Student: One isoleucine on a target helix sits within reach of every CDR loop of this nanobody. The target is a glutaredoxin domain-containing protein from unclassified Chloroflexota.

Target sequence: MSSEAPYVLYHRLADPASAAIRAKIVEAGLKPLVDFQNVEGDGADAFAARGGRAVPALWDGKRLHQGSDAVRLALGAIIASGEQQK

Starting nanobody: QVQLVESGGGLVQAGGSLRLSCAASGSIFGIVNMGWYRQAPGKQRELVAAINIFPDPNYADSVKGRFTISRGNAKNTVYLQMNSLSVEDTAVYYCAAKVLVTSRRTGRFKSYTYWGQGTQVTVSS

Predicted structure:
Amino acid sequence: MSSEAPYVLYHRLADPASAAIRAKIVEAGLKPLVDFQNVEGDGADAFAARGGRAVPALWDGKRLHQGSDAVRLALGAIIASGEQQK
Amino acid sequence: QVQLVESGGGLVQAGGSLRLSCAASGSIFGIVNMGWYRQAPGKQRELVAAINIFPDPNYADSVKGRFTISRGNAKNTVYLQMNSLSVEDTAVYYCAAKVLVTSRRTGRFKSYTYWGQGTQVTVSS
């Protein structure tokens, strides 16, 4: 079955920066929209193909945002772009 | 639904301090932003300070260095420490929370903003 998540987080399990980002994505309720792919496993080939050089990295469907600060900024922009209702 | 309970407002002399508190309850999973807005008579509601899950806290220029927003040990509580108050800070202060609701089925999300009822801060000269 193809992935339905519009975003991919490339991460390493033992990396503290990756762990911090994973925790915040779960806390924000964003996990249904973000597929976590381990660059030491199933995510290795896609990460390399997308020019990946550092984790954590976020693929937003167009660009790869690499490094903890870039990922945080990208996630903030995604949250801000969502529809607002009362 | 999210309910926000504010406290700490009141009357204070210029130069004084107040600490506002806001606690969120109800369906609080997915809170991505909590903060304080204020509205003075005849003016539009404006951001004062907010704590975001991404990125770090932000402040209005007019309160930088005087006001500090912080989060309590429970992730559903925020505080606004207001120091060096002046008459220009007189306003109704509102707590607000943005909650993100996602749907894996559609791959979409919506955000909802909930507001407290407001607490009056009055600074006398």

What surrounds that isoleucine?

Tutor: It is the target's Ile79, and binder residues Val32, Phe54 and Phe109 meet it. The site also offers nonpolar Ala28, Leu30, Leu33 and Leu75, along with charged Lys24, Glu27, Arg72 and Glu83. All the structures and outcomes here are computed from models of the interface, and none is measured. Numbering runs sequentially along each chain, without an antibody scheme.

Student: The binder's Phe54, in CDR2, rests against target Lys24, Arg72, Leu75 and Ile79. What does the swap Phe54Tyr do?

Tutor: It is predicted to be deleterious, and the variant has no reliable placement on the target. The added hydroxyl may be hard to accommodate among nonpolar atoms.

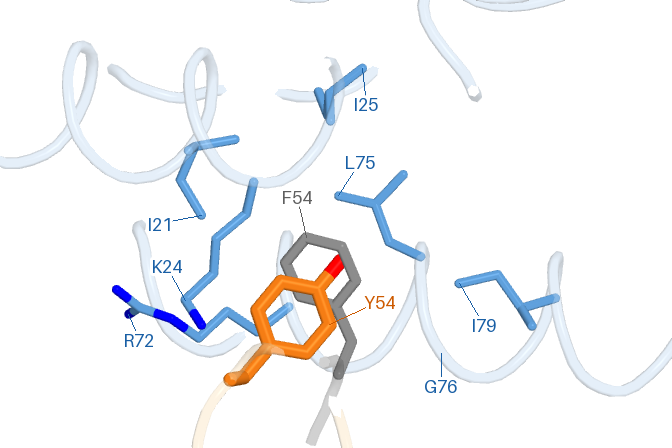
Phe54Tyr overlaid on the parent pose, with the old side chain gray, the new one orange, and target residues including Leu75 and Ile79 blue. These views use one predicted model apiece and draw its polar contacts as dashes; the text counts only contacts that most of the models share.

Student: What about Gly30Arg with Phe54Pro? Gly30, in CDR1, grazes target Glu27, Ala28 and Gly29.

Tutor: The pair gives a predicted loss, with the binding geometry unresolved. Proline removes the aromatic ring and arginine adds bulk, so either could be responsible.

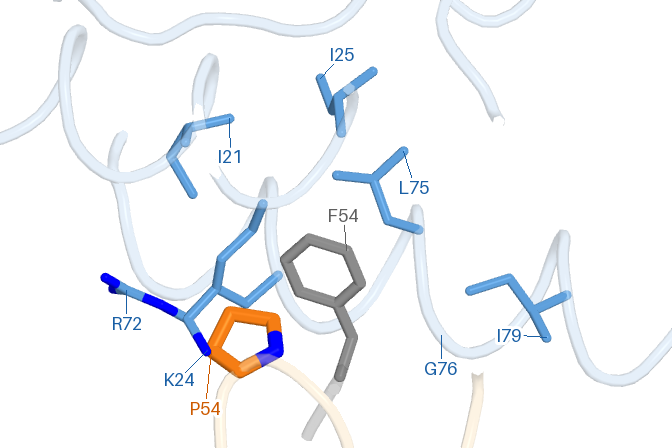
Phe54Pro overlaid on the parent pose, near target Lys24, Arg72 and Ile79.

Student: Ile53, in CDR2, lies against target Lys24, Glu27 and Ala28. How does Ile53Thr fare?

Tutor: It is a predicted loss. No dependable pose emerges, but the smaller, more polar threonine probably covers that helix less well.

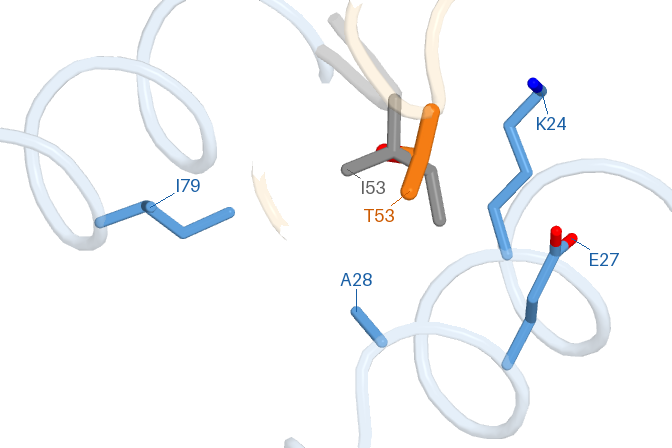
Ile53Thr overlaid on the parent pose, near target Lys24, Glu27 and Ala28.

Student: In CDR3, Arg105 has no lasting contact, while Ser111 hydrogen-bonds to the backbone of target Glu83. What happens with Arg105Lys and Ser111His?

Tutor: Together they are predicted to be neutral, so the parent sequence, meaning the best so far, stays. The pose is uncertain, and contacts cannot explain the result.

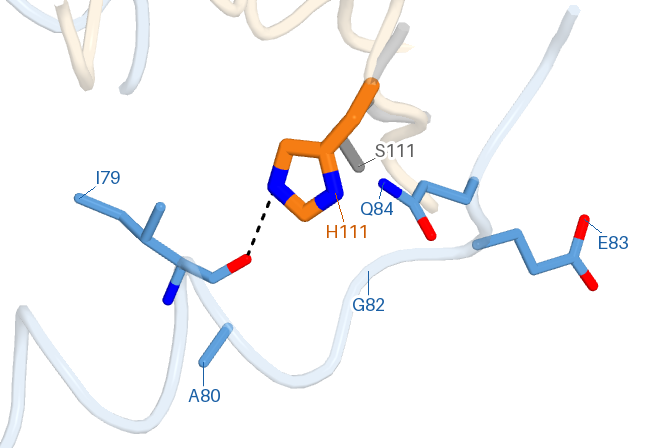
Ser111His beside target Gly82, Glu83 and Gln84.

Student: Tyr112, also in CDR3, has no regular partner on the target. What about Tyr112Glu?

Tutor: That swap is predicted to be deleterious, and it leaves the placement unclear. Perhaps the tyrosine supports the binder's own loop.

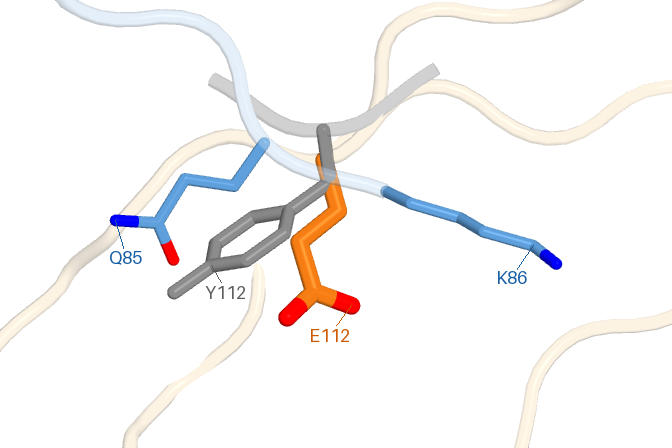
Tyr112Glu overlaid on the parent pose, near target Gln85 and Lys86.

Student: And Ile53Met, where isoleucine meets target Lys24, Glu27 and Ala28?

Tutor: A predicted loss follows, without a trustworthy pose. Methionine is also nonpolar, which suggests that isoleucine's branched shape matters.

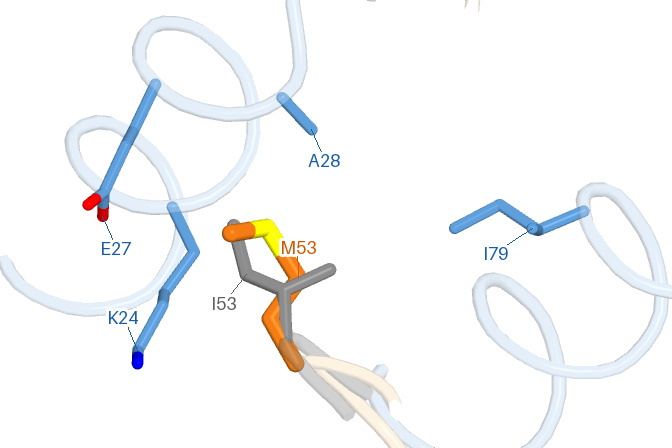
Ile53Met beside target Lys24, Glu27 and Ala28.

Student: What does Tyr112Asn do at that noncontacting CDR3 position?

Tutor: It is predicted to be deleterious, with no settled pose. Asparagine is uncharged, so glutamate's charge is unlikely to be the whole problem here.

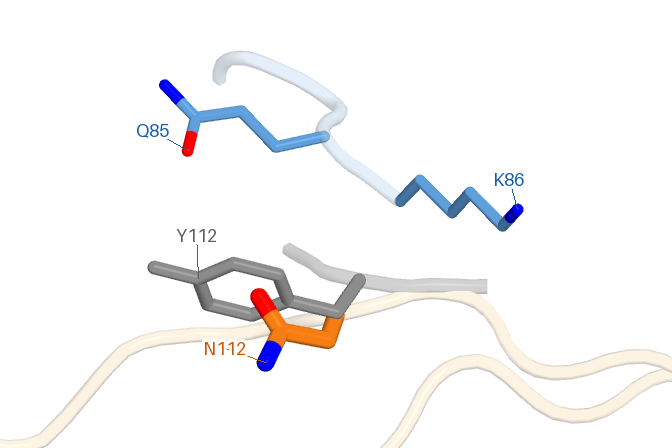
Tyr112Asn overlaid on the parent pose, near target Gln85 and Lys86.

Student: The next step combines Tyr112Phe with Val32Ile. Val32, in CDR1, touches target Ala28 and Ile79.

Tutor: Conservative as both swaps are, they bring a predicted loss and an uncertain pose. The extra carbon might crowd the target, or the tyrosine's hydroxyl might matter; this step cannot separate them.

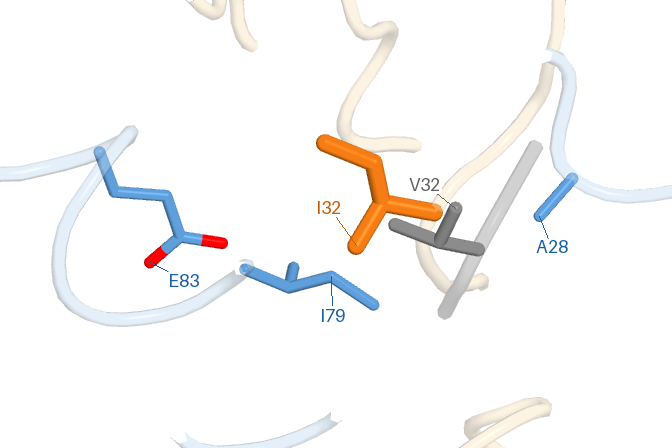
Val32Ile beside target Ala28, Ile79 and Glu83.

Student: Ile53 touches the target's acidic Glu27 and basic Lys24. How does Ile53Lys do?

Tutor: The prediction is a loss. No reliable pose supports a salt bridge to Glu27, and a flexible, charged chain probably substitutes poorly for a compact nonpolar one.

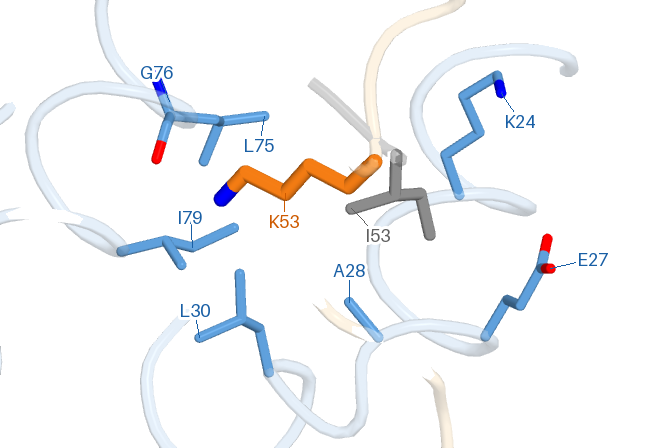
Ile53Lys overlaid on the parent pose, near target Lys24, Glu27 and Ala28.

Student: Asp56, in CDR2, makes no consistent target contact. What comes of Asp56Asn?

Tutor: It brings a large predicted gain and enters the parent sequence. Asn56 only brushes target Arg72, Leu73 and Gly76, but the binder's Phe54 now touches Gly76 and hydrogen-bonds through its backbone to Arg72. Framework Arg71 loses its salt bridge to target Glu27. Removing the charge may let CDR2 settle closer to the helix, since an amide sheds water more easily than a carboxylate.

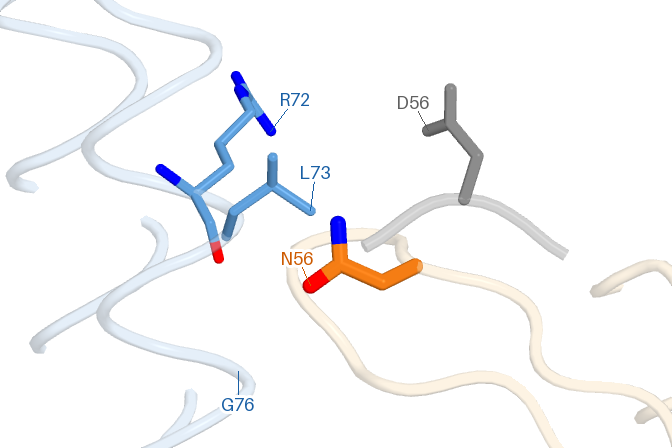
Asp56Asn beside target Arg72, Leu73 and Gly76.

Student: In this parent sequence, Ile53 touches target Glu27 and Ala28, and its backbone hydrogen-bonds to Lys24. What about Ile53Asn?

Tutor: It is predicted to be strongly deleterious, with no clear placement. Like the other replacements here, it suggests a need for branched, nonpolar bulk.

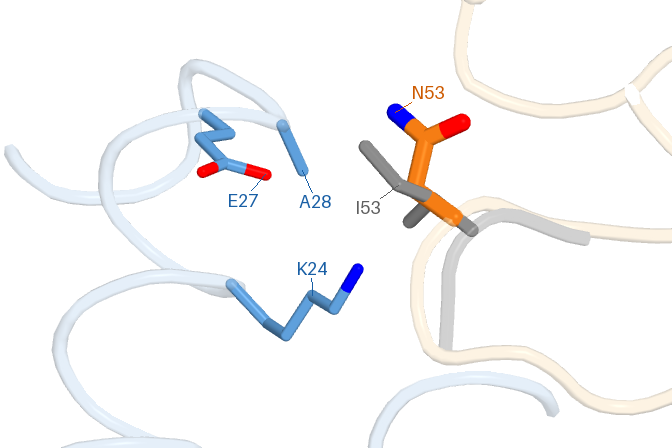
Ile53Asn beside target Lys24, Glu27 and Ala28.

Student: The binder's Ser111 now lacks a stable contact. What does Ser111Thr do?

Tutor: This swap is predicted to be beneficial and is carried forward. Thr111 pairs backbone to backbone with target Gln84, and its side chain also hydrogen-bonds to that backbone. Threonine's branching may favor the extended shape such pairing needs.

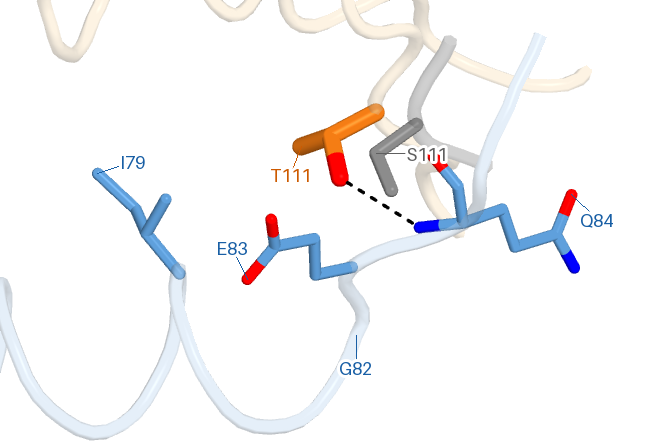
Ser111Thr beside target Gly82, Glu83 and Gln84.

Student: Lys98, in CDR3, leans on target Glu83 and forms a salt bridge with it. And Lys98Arg?

Tutor: It is predicted to be neutral, leaving the parent sequence unchanged. Arg98 instead hydrogen-bonds to the backbone of target Ile79, while target Gln85 gains a backbone bond with binder Thr111 and contact with Tyr112. These may simply offset the lost salt bridge.

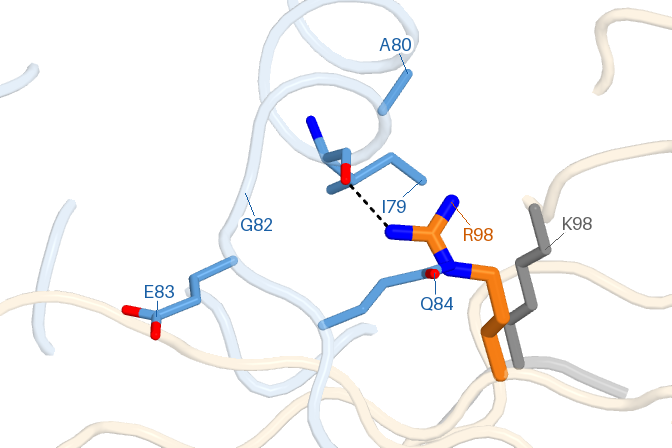
Lys98Arg beside target Ile79 and Glu83.

Student: Tyr114, at the end of CDR3, has no persistent target contact. How does Tyr114Pro fare?

Tutor: The predicted loss is large, and the pose is unresolved. Contacts do not explain it, but proline restricts the backbone and could distort the loop's base.

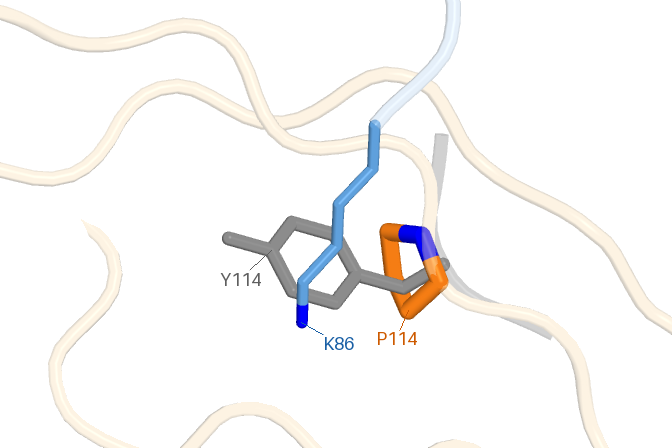
Tyr114Pro overlaid on the parent pose, near target Lys86.

Student: Suppose Lys98Arg comes with Gly107Leu. Lys98 pairs with target Glu83, and Gly107, in CDR3, skims target Leu33.

Tutor: That is a predicted gain, and both swaps join the parent sequence. Leu107 nestles against target Glu4 and Leu33, while Arg98 holds no steady contact. Since Lys98Arg alone is neutral, leucine's added nonpolar surface is the likely cause.

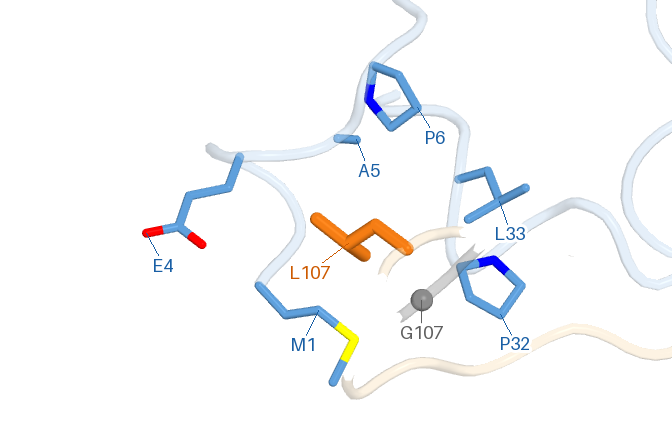
Gly107Leu beside target Glu4, Pro32 and Leu33.

Student: With Leu107 against target Glu4 and Leu33, what does Leu107Val do?

Tutor: It is predicted to be deleterious. Val107 only grazes target Glu4, Pro6 and Leu33, and binder Arg104 loses contact with target Pro32. Valine seems too short to cover this patch.

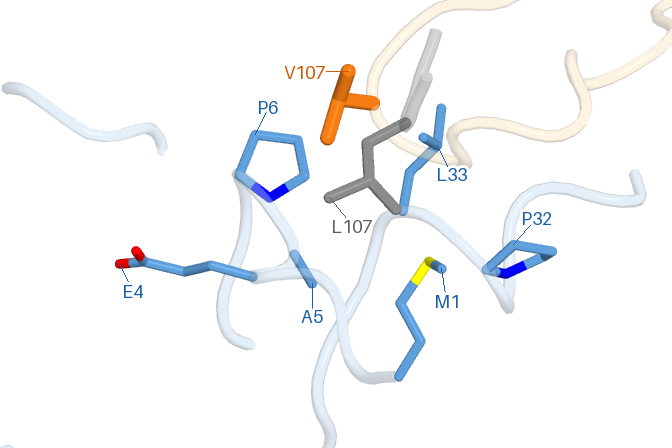
Leu107Val beside target Glu4, Pro6 and Leu33.

Student: What about Arg108Thr with Phe109Val? In CDR3, Arg108 brushes target Leu33, while Phe109 lies against Leu33, Ile78, Ile79 and Gly82.

Tutor: They give a large predicted loss. Thr108 still brushes Leu33, but Val109 keeps only Gly82. Binder Leu107 loses its contacts, and Phe29 leaves target Gly29. New contacts from binder Thr102 to target Leu30, and from binder Arg104 to target Ser3 and Ala5, do not compensate. Removing the ring probably uncovers the nonpolar patch, although neither swap is tested alone.

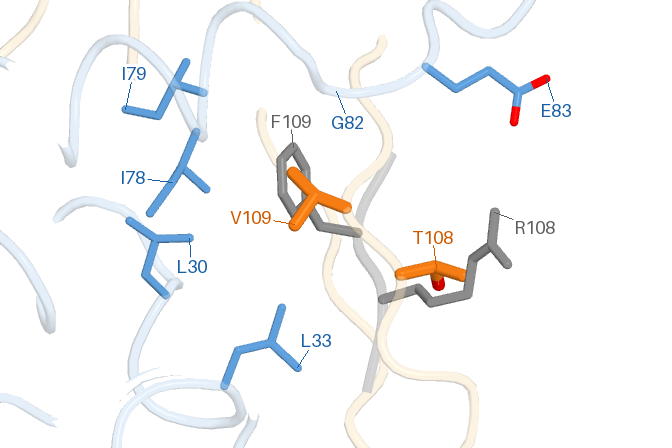
Phe109Val and Arg108Thr beside target Leu33, Ile78, Ile79 and Gly82.

Student: Thr102, in CDR3, hydrogen-bonds to the backbone of target Gly29 and touches Leu33. Thr111 now only grazes target Glu83. How do Thr102Asp and Thr111Arg fare?

Tutor: The combination is predicted to be strongly deleterious. Arg111 forms a salt bridge with Glu83, but the binder shifts and Asp102 scarcely reaches target Pro32. Binder Arg104, Leu107 and Phe109 lose target Pro32, Glu4 and Ile79, respectively. Charged aspartate cannot donate a hydrogen bond as threonine does, which may contribute, though either swap could drive the shift.

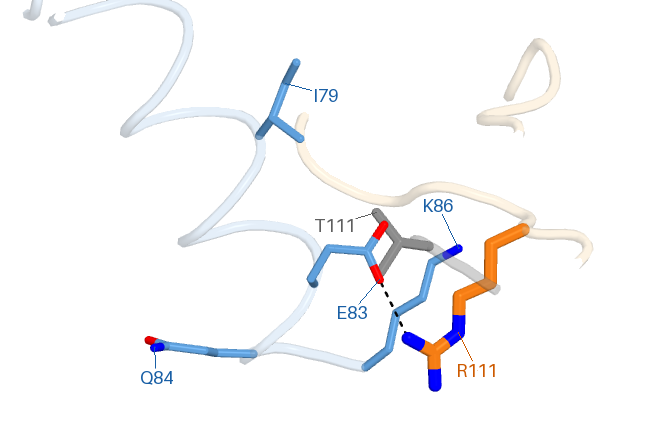
Thr111Arg beside target Glu83, Gln84 and Lys86.

Student: And Phe54Val with Thr102Trp? Phe54 sits among target Lys24, Arg72, Leu75, Gly76 and Ile79, and Thr102 meets target Gly29 and Leu33.

Tutor: A large predicted loss results, with no dependable pose. Valine may leave a gap and tryptophan may not fit, but their effects cannot be separated.

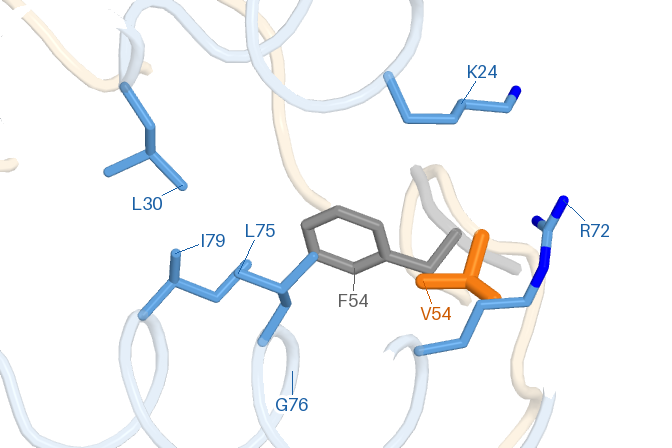
Phe54Val overlaid on the parent pose, near target Arg72, Leu75 and Ile79.

Student: Which design comes out best overall?

Tutor: The one carrying Asp56Asn, Lys98Arg, Gly107Leu and Ser111Thr. It shows a large predicted gain over the start, and its interface is modelled with confidence.

Its sequence is: QVQLVESGGGLVQAGGSLRLSCAASGSIFGIVNMGWYRQAPGKQRELVAAINIFPNPNYADSVKGRFTISRGNAKNTVYLQMNSLSVEDTAVYYCAARVLVTSRRTLRFKTYTYWGQGTQVTVSS

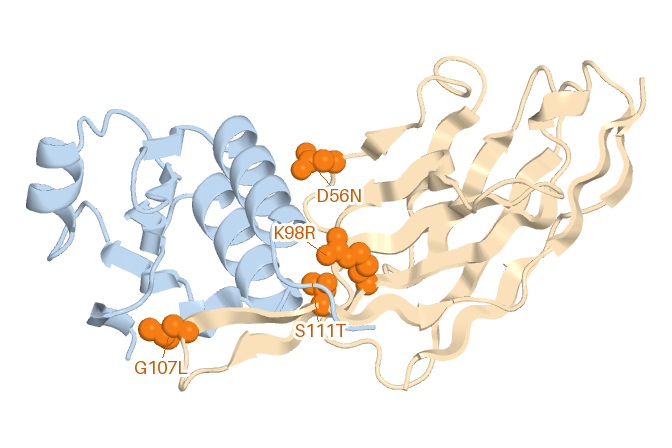
The whole final complex, with the target pale blue, the binder pale orange and the side chains that differ from the start as orange spheres.

Student: So what does this target want from a binder?

Tutor: The predictions favor well-fitted nonpolar side chains around the target's Ile79 and Leu33. On the binder, that means phenylalanine at 54 and 109, isoleucine at 53 and leucine's reach at 107, supported by Val32 and Leu100. The case for Phe109 rests on its contacts and a paired swap. Binder Phe29 and Arg104 cover target Gly29 and Pro32.

Among polar residues, the predictions favor asparagine over aspartate at binder position 56 and threonine over serine at 111, although the latter's bonds to target Gln84 do not persist in the final model. That model keeps binder Thr102 bonded to the backbone of target Gly29, and framework Lys75 paired with target Glu27.

They disfavor polar or unbranched replacements at binder position 53, an added hydroxyl at 54 and a shorter chain at 107. They also argue against accepting a new salt bridge at the cost of nonpolar contacts, and against treating the binder's Tyr112 and Tyr114 as free to change just because they lack steady contact with the target.